Scientist: The target is a DUF2158 domain-containing protein from Snodgrassella, possibly just one domain of it: MNYPNGDEIRAGDILGLEGGMTGLVLCSFDSKDYLPEFDYEFWIDTCKTGIMVDTDVAGLIHYSEPNSNFKLLKRKSKNSLNTSVF

The starting binder is an antibody Fv: VH: QVQLQESGPGLVKPSETLSLTCTVSGSSLRRFVVHWVRQPPGKGLEGLGVIWANGRTDYNSALMSRVTISKDNSKSQVSLKMSSLTAADTAVYYCARMIQPLGMDVWGQGTTVTVSS VL: DIQMTQSPSSLSASLGDRVTISCSASQGISNYLNWYQQKPDGTVKLLIYYASNLFSGVPSRFSGSGSGTDYTLTISSLQPEDIATYYCQQSNSFPYTFGGGTKLEIK

Computed backbone of the complex, before any changes:
């Protein structure tokens, strides 16, 4: 799954979303790219494709399709993220 | 394993205020969107309201003057208060987590509330 | 508010039967339609989300279909453990409203 400009969405990205909401990308199912504490094996059976995002307003959202509102706000390495939140 | 469990008084009198608690285990409540849903005897499911991850609330418009939802992240608890009870408020009360677009993927077992003199 | 009309309200079927339950919304809900199973003991579980996606751990005899305002839950071969009340719910716009339920019984 990609941003509108064609760049790939990666686990650890901080997204801007509709209405000023923000979120942390926990997983990209398409690329098998996920944060260390994300339970990929549990979620892949249900979600199959797309991304799982932990948002500040709506909690967990699974996006199965690209969204024109996706905006990369910040990209962090997986090793620099505090996984205690998961 | 995420689990939700409702607790409350069981029997309450008309005109009093109902207080219910939903306890979240197996994950941080901070990230949850939690709905309250009730079911009167022999009837269907009715949504009461939601508390969003940021603590904002929205309510069923028919009930919004009587219902308050709040949360305490340190106790992993979501609370429901409903004032001015009548016999029509007799129901099983559920709390449920919402994940879009999955819907309500985790439900509590429900707690029965009877409003009677 | 979006009204959800569910039919039939009750249904009797034999083991192994194909069972179909309908749900109609008062306006388009863009496939934001979920199906829940409520067992006789009151336990509620998600079956189908976003009209046609099977939730993890749900038997493959359950399927969902539809679009726009008209949606269907199908059980391809009824099993004893499928005795329950089934509810549809739209999650397109708050308040998220439920259908009236379909009580499924064995003949």
């Amino acid at each position: 799954m990609n941003y509108p400009n064609g760049d790939e969405i990666r686990a650890g990205d901080i997204l801007g979303l509709e209405g000023g909401m923000t979120g942390l990308v926990l997983c990209s199912f398409d690329s098998k790219d996920y944060l260390p504490e994300f339970d990929y094996e549990f979620w892949i059976d249900t979600c199959k494709t797309g991304i799982m995002v932990d948002t500040d307003v709506a909690g967990l959202i699974h996006y199965s399709e690209p969204n024109s509102n996706f905006k990369l706000l910040k990209r962090k390495s997986k090793n620099s993220l505090n996984t205690s939140v998961f | 394993q995420v689990q939700l469990q409702e607790s409350g008084p069981g029997l309450v009198k008309p005109s009093e205020t109902l207080s219910l608690t939903c306890t979240v285990s197996g994950s941080s409540l901070r990230r949850f969107v939690v709905h309250w849903v009730r079911q009167p005897p022999g009837k269907g499911l009715e949504g009461l309201g939601v508390i969003w991850a940021n603590g904002r609330t929205d309510y069923n418009s028919a009930l919004m003057s009587r219902v308050t939802i709040s949360k305490d992240n340190s106790k992993s608890q979501v609370s429901l208060k409903m004032s001015s009870l009548t016999a029509a408020d007799t129901a099983v009360y559920y709390c449920a987590r919402m994940i879009q677009p999955l819907g309500m993927d985790v439900w509590g077992q429900g707690t029965t509330v009877t409003v009677s003199s | 508010d979006i009204q959800m009309t569910q039919s039939p309200s009750s249904l009797s079927a034999s083991l192994g039967d194909r069972v179909t339950i309908s749900c109609s919304a008062s306006q388009g809900i863009s496939n934001y339609l979920n199906w829940y199973q409520q067992k006789p003991d009151g336990t509620v579980k998600l079956l189908i989300y976003y009209a046609s996606n099977l939730f993890s751990g749900v038997p493959s005899r359950f399927s969902g279909s539809g679009s726009g305002t008209d949606y269907t839950l199908t059980i391809s071969s009824l099993q004893p453990e499928d005795i329950a009340t089934y509810y549809c719910q739209q999650s397109n716009s708050f308040p998220y409203t439920f259908g009236g339920g379909t009580k499924l019984e064995i003949k």

With its heavy chain (HC) and light chain (LC) each numbered sequentially, where does it sit?

Colleague: It spans the target's helical Trp43, Asp45 and Thr46, strand residues Asp54, Leu60 and His62, and a loop carrying Val57 and Ala58. The HC loops cover most of this, while the LC meets Asp45 and Thr46. All structures and binding changes here are computed, with no measurement to confirm them.

Scientist: Each step edits the baseline, the best design so far. Would HC Arg31Tyr/Val33Ser be preferred over the starting design?

Colleague: No, the baseline is predicted to bind better. In CDR-H1, Arg31 forms a salt bridge with target Asp54 and packs against Phe86, while Val33 rests on target Ala58. The variant has no reliable pose. Losing either the charge or the nonpolar contact could be responsible.

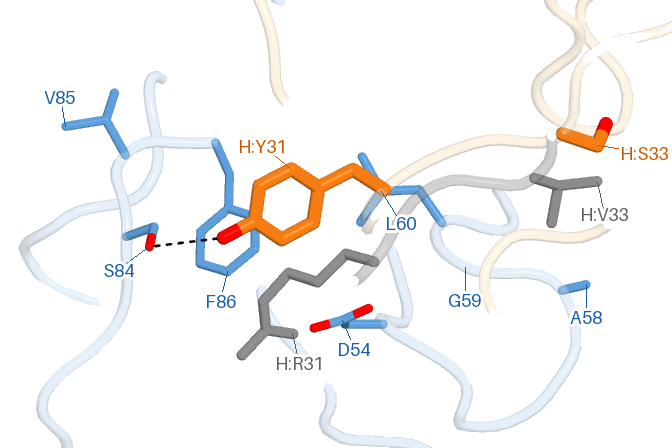
HC Arg31Tyr/Val33Ser near target Asp54, Ala58 and Phe86, with old side chains gray, new ones orange and target residues blue. The close-ups each come from a single predicted structure, whose polar contacts are dashed; the text goes by what most predictions agree on, which may be fewer bonds.

Scientist: How would you classify HC Arg31Tyr/Ile99Leu?

Colleague: Strongly affinity-reducing, by prediction. Besides removing the arginine, it alters Ile99 in CDR-H3, which lies against target Trp43 and Leu60. Leucine is similarly hydrophobic but branches differently and may fit less well, though without a trustworthy pose that is conjecture.

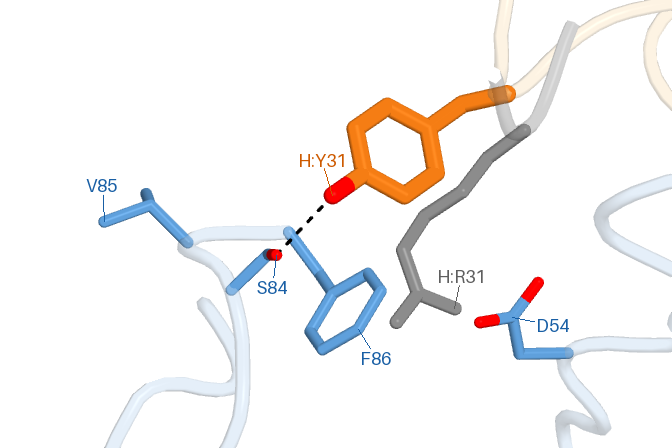
HC Arg31Tyr with target Asp54, Val85 and Phe86.

Scientist: Does HC Gln100Met strengthen the hold?

Colleague: No, predicted binding stays roughly where it is. This CDR-H3 residue makes a backbone-to-backbone hydrogen bond with target His62. Methionine keeps it and adds another to Leu60. Main-chain bonding needs no particular side chain, which may explain the tolerance.

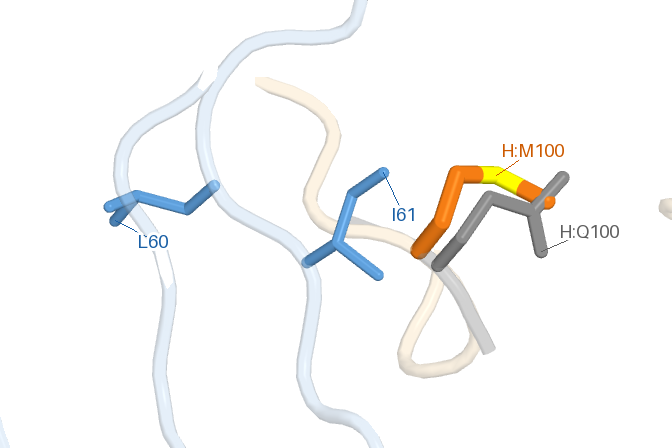
HC Gln100Met beside target Leu60 and Ile61.

Scientist: What happens with HC Ala53Trp/Gln100His?

Colleague: Predicted binding falls sharply. Ala53 in CDR-H2 sits against target Val57, with their backbones hydrogen-bonded. Tryptophan might crowd that close approach, but the variant cannot be placed with confidence, and histidine could also disturb the bond to target His62.

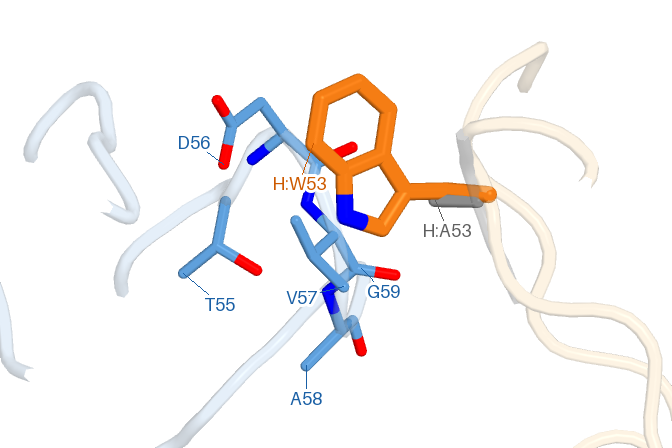
HC Ala53Trp, laid onto the earlier design's pose, beside target Asp56, Val57 and Ala58.

Scientist: Would HC Arg31Tyr alone compromise the hold?

Colleague: Yes, it is predicted to weaken it, again leaving no dependable pose. Tyrosine cannot replace a positive charge opposite target Asp54, a plausible cause. This edit is therefore costly by itself, and the steeper fall with HC Ile99Leu suggests that leucine adds a penalty.

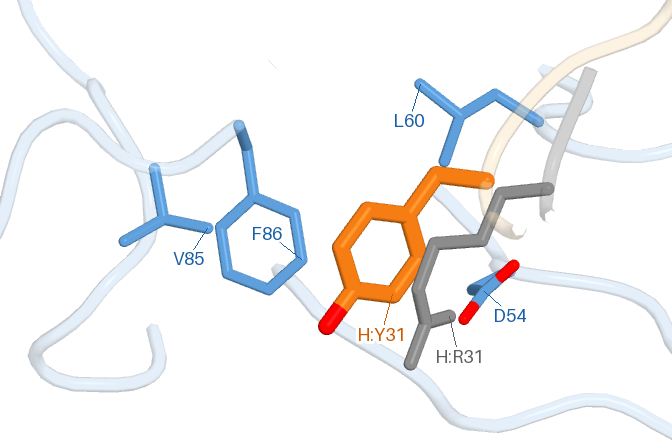
HC Arg31Tyr with target Asp54, Leu60 and Phe86.

Scientist: Is HC Asn54Asp/Met98Phe a gain in affinity?

Colleague: Yes, predicted affinity improves, and this becomes the baseline. In CDR-H2, the new aspartate keeps asparagine's packing on target Val57 and adds a backbone hydrogen bond with target Asp56. Position 98 in CDR-H3 makes no lasting target contact as either residue. Phenylalanine might support its loop, but the two contributions cannot be separated.

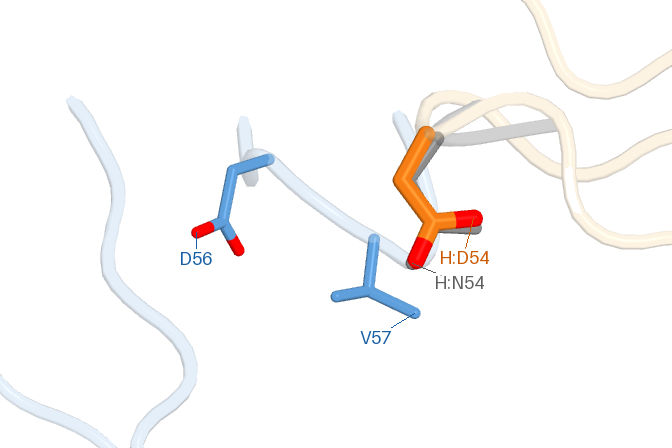
HC Asn54Asp beside target Asp56 and Val57.

Scientist: Would HC Arg97Ile be preferred over that baseline?

Colleague: No, the baseline is expected to bind better. Arg97, at the base of CDR-H3, only grazes target Trp43 and Leu60, and isoleucine makes no consistent contact. So small a change hardly explains the loss; arginine may help shape the loop.

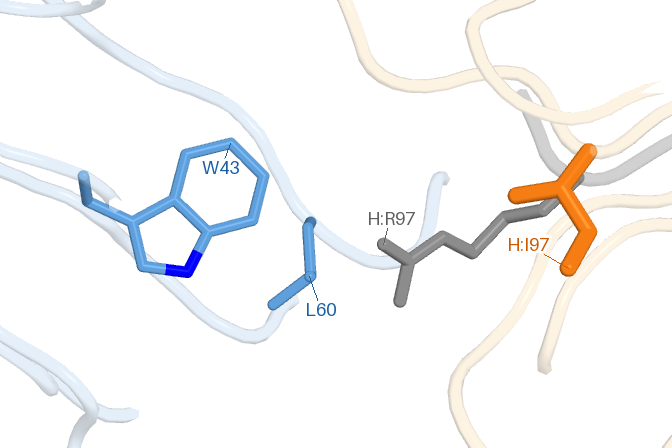
HC Arg97Ile near target Trp43 and Leu60.

Scientist: How would you classify LC Tyr49Phe?

Colleague: Affinity-enhancing in the prediction, so it joins the baseline. This framework tyrosine packs on target Thr46 and hydrogen-bonds to its backbone. Phenylalanine keeps only the packing. Perhaps that bond does not repay the cost of stripping water from the hydroxyl.

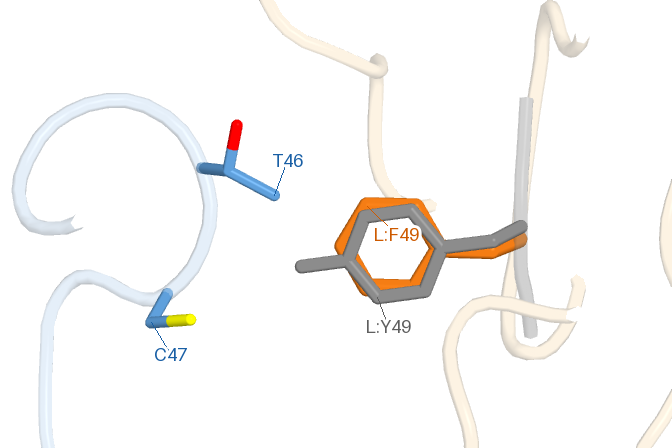
LC Tyr49Phe beside target Thr46 and Cys47.

Scientist: Does HC Val33Ser/Leu102Tyr strengthen the hold?

Colleague: No, modelled binding gets much weaker. Serine only skims target Ala58, where valine packs. In CDR-H3, Leu102 lies on target Trp43 and Thr46; tyrosine gives up Trp43, reaches Cys47 and His62, and hydrogen-bonds to His62.

Elsewhere, HC Arg31 gains bonds to the backbone of target Leu60 and Val85, and HC Ala53 meets Ala58, but LC Ser56 loses its hydrogen bond to target Asp45. The new bonds apparently fail to make up for placing polar groups at two hydrophobic positions.

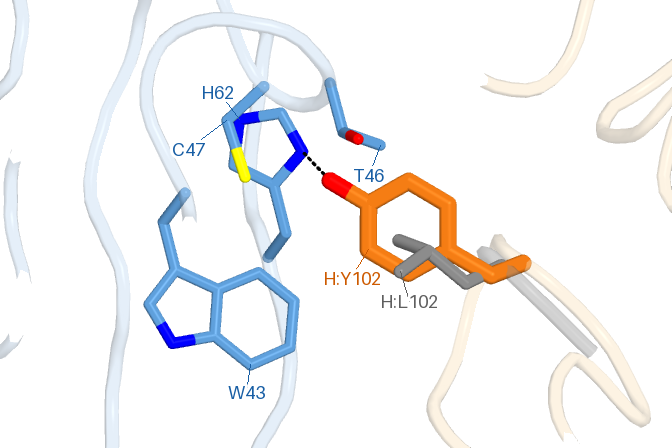
HC Leu102Tyr among target Trp43, Thr46, Cys47 and His62.

Scientist: What happens with HC Ile99Val/Leu102Phe?

Colleague: Predicted binding stays put, and so does the baseline. The shorter valine keeps target Leu60 but loses Trp43. Phenylalanine retains target Trp43 and Thr46 and adds Cys47 and His62, while HC Gln100 gains a backbone bond to target Leu60 and packing on Ile61. Gains and losses may cancel, but an aromatic ring at 102 seems tolerable in this pairing.

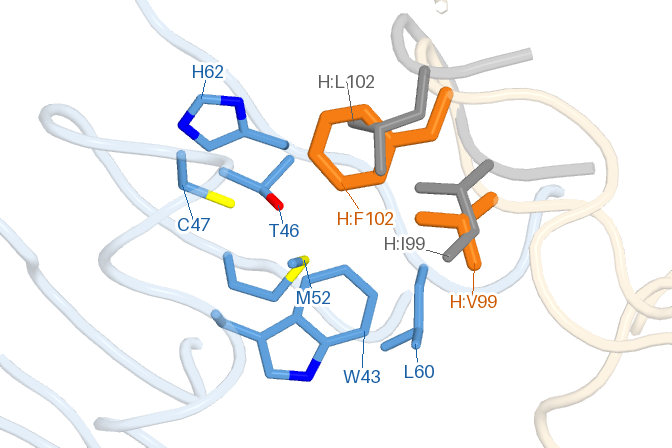
HC Ile99Val/Leu102Phe with target Trp43, Thr46, Cys47, Leu60 and His62.

Scientist: Would HC Val33Ala compromise the hold?

Colleague: Unlikely; the predicted hold is about the same, and the baseline keeps valine. Alanine scarcely reaches target Ala58, but HC Trp52 and Ala53 now pack there, possibly compensating. HC Arg31 trades packing on target Asp54 for a backbone bond with Leu60. Smallness at position 33 thus seems an insufficient explanation for the earlier losses involving serine.

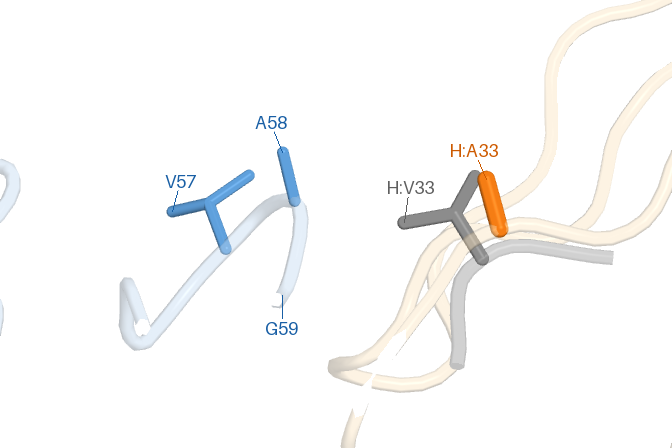
HC Val33Ala beside target Val57, Ala58 and Gly59.

Scientist: Is HC Trp52Met/Ile99Trp a gain in affinity?

Colleague: No, predicted affinity drops steeply, and no credible pose emerges. In the baseline, Trp52 of CDR-H2 lightly brushes target Val57 and Ala58, and Ile99 packs against target Trp43 and Leu60. Tryptophan may be too large at 99, or the ring at 52 may support its loop.

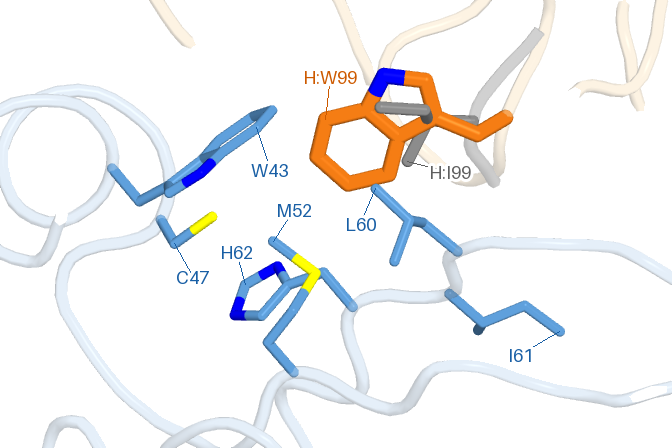
HC Ile99Trp among target Trp43, Met52, Leu60 and His62.

Scientist: Would HC Ala53Met be preferred over the baseline?

Colleague: No, the baseline is predicted to bind far better. Alanine's backbone bonds to target Val57, whereas the methionine variant has no convincing placement. Both larger residues tried here accompany large losses, and this one acts alone, so I infer that there is little room beside the target loop.

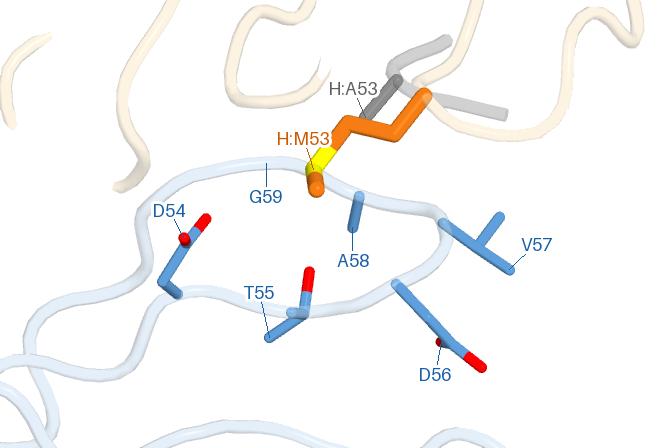
HC Ala53Met beside target Asp56, Val57 and Ala58.

Scientist: How would you classify HC Val33Met/Leu102Ile?

Colleague: Affinity-enhancing as computed, and both edits enter the baseline. Methionine still packs on target Ala58, and isoleucine on Trp43 and Thr46. HC Trp52 and Ala53 close onto Ala58, and HC Arg31 gains the backbone bond to target Leu60. Those extra contacts also appear with the neutral HC Val33Ala, so they do not explain the gain by themselves. A snugger hydrophobic fit is plausible, from either edit or both.

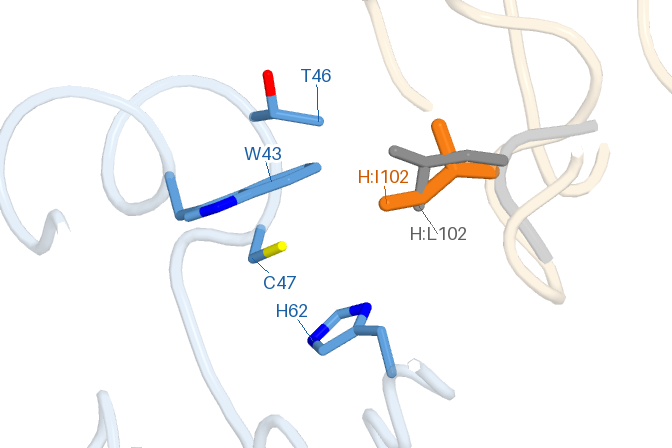
HC Leu102Ile with target Trp43, Thr46, Cys47 and His62.

Scientist: Does HC Arg56Lys strengthen the hold?

Colleague: No, predicted binding is essentially unchanged, so arginine stays. This CDR-H2 residue has only a glancing contact with target Val57. Lysine loses it but keeps the charge, suggesting that the contact matters little.

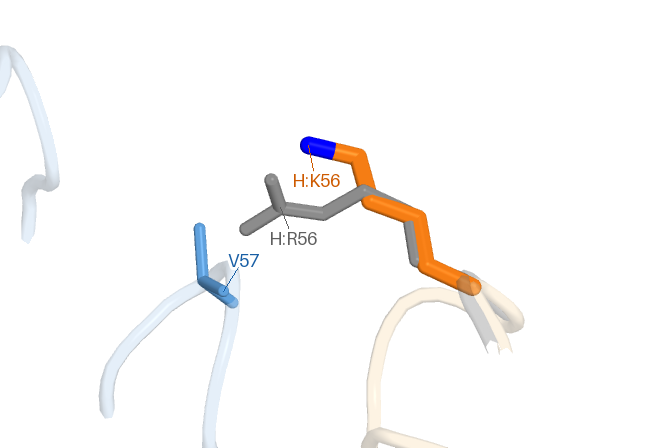
HC Arg56Lys near target Val57.

Scientist: Which design comes out best overall?

Colleague: The one carrying HC Val33Met/Asn54Asp/Met98Phe/Leu102Ile and LC Tyr49Phe. It has a confidently modelled interface and is predicted to bind far better than the start. Its sequence is: VH: QVQLQESGPGLVKPSETLSLTCTVSGSSLRRFMVHWVRQPPGKGLEGLGVIWADGRTDYNSALMSRVTISKDNSKSQVSLKMSSLTAADTAVYYCARFIQPIGMDVWGQGTTVTVSS VL: DIQMTQSPSSLSASLGDRVTISCSASQGISNYLNWYQQKPDGTVKLLIFYASNLFSGVPSRFSGSGSGTDYTLTISSLQPEDIATYYCQQSNSFPYTFGGGTKLEIK

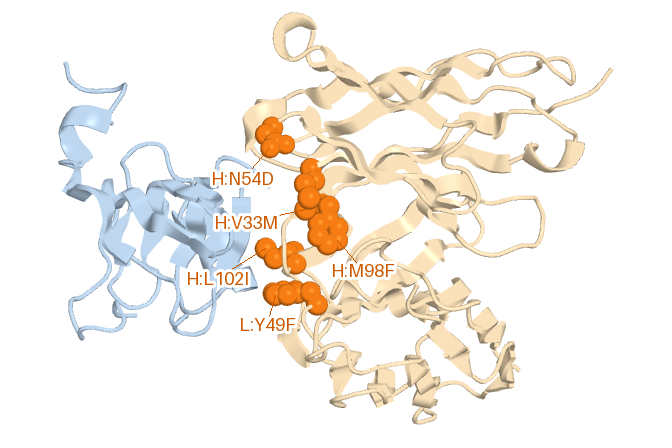
The whole final complex, with the target pale blue, the binder pale orange and side chains that differ from the start as orange spheres.

Scientist: What does this target want from a binder?

Colleague: The predictions favor nonpolar packing alongside backbone hydrogen bonds. Around the target helix, that means isoleucine at HC 99 against Trp43 and Leu60, isoleucine at HC 102 against Trp43 and Thr46, and phenylalanines at LC 49 and 55 on Thr46. LC Ser56 supplies a hydrogen bond to target Asp45.

At the target's Val57 and Ala58, they favor a nonpolar HC 33, with methionine in the best design, beside HC Trp52 and a small Ala53. HC Ala53 and Asp54 both bond to the backbone of target Val57 in the final model. HC Pro101 packs on target His62, while HC 100 binds it through the backbone and accepts glutamine or methionine.

They also favor keeping HC Arg31 and Arg97, although Arg31's steady contact in the final model is a backbone bond to target Leu60, leaving the salt bridge's importance uncertain. They disfavor bulk at HC 53, tyrosine at 31 and isoleucine at 97. Serine at HC 33, leucine or tryptophan at 99, methionine at 52, histidine at 100 and tyrosine at 102 deserve caution, though each appears only in paired edits.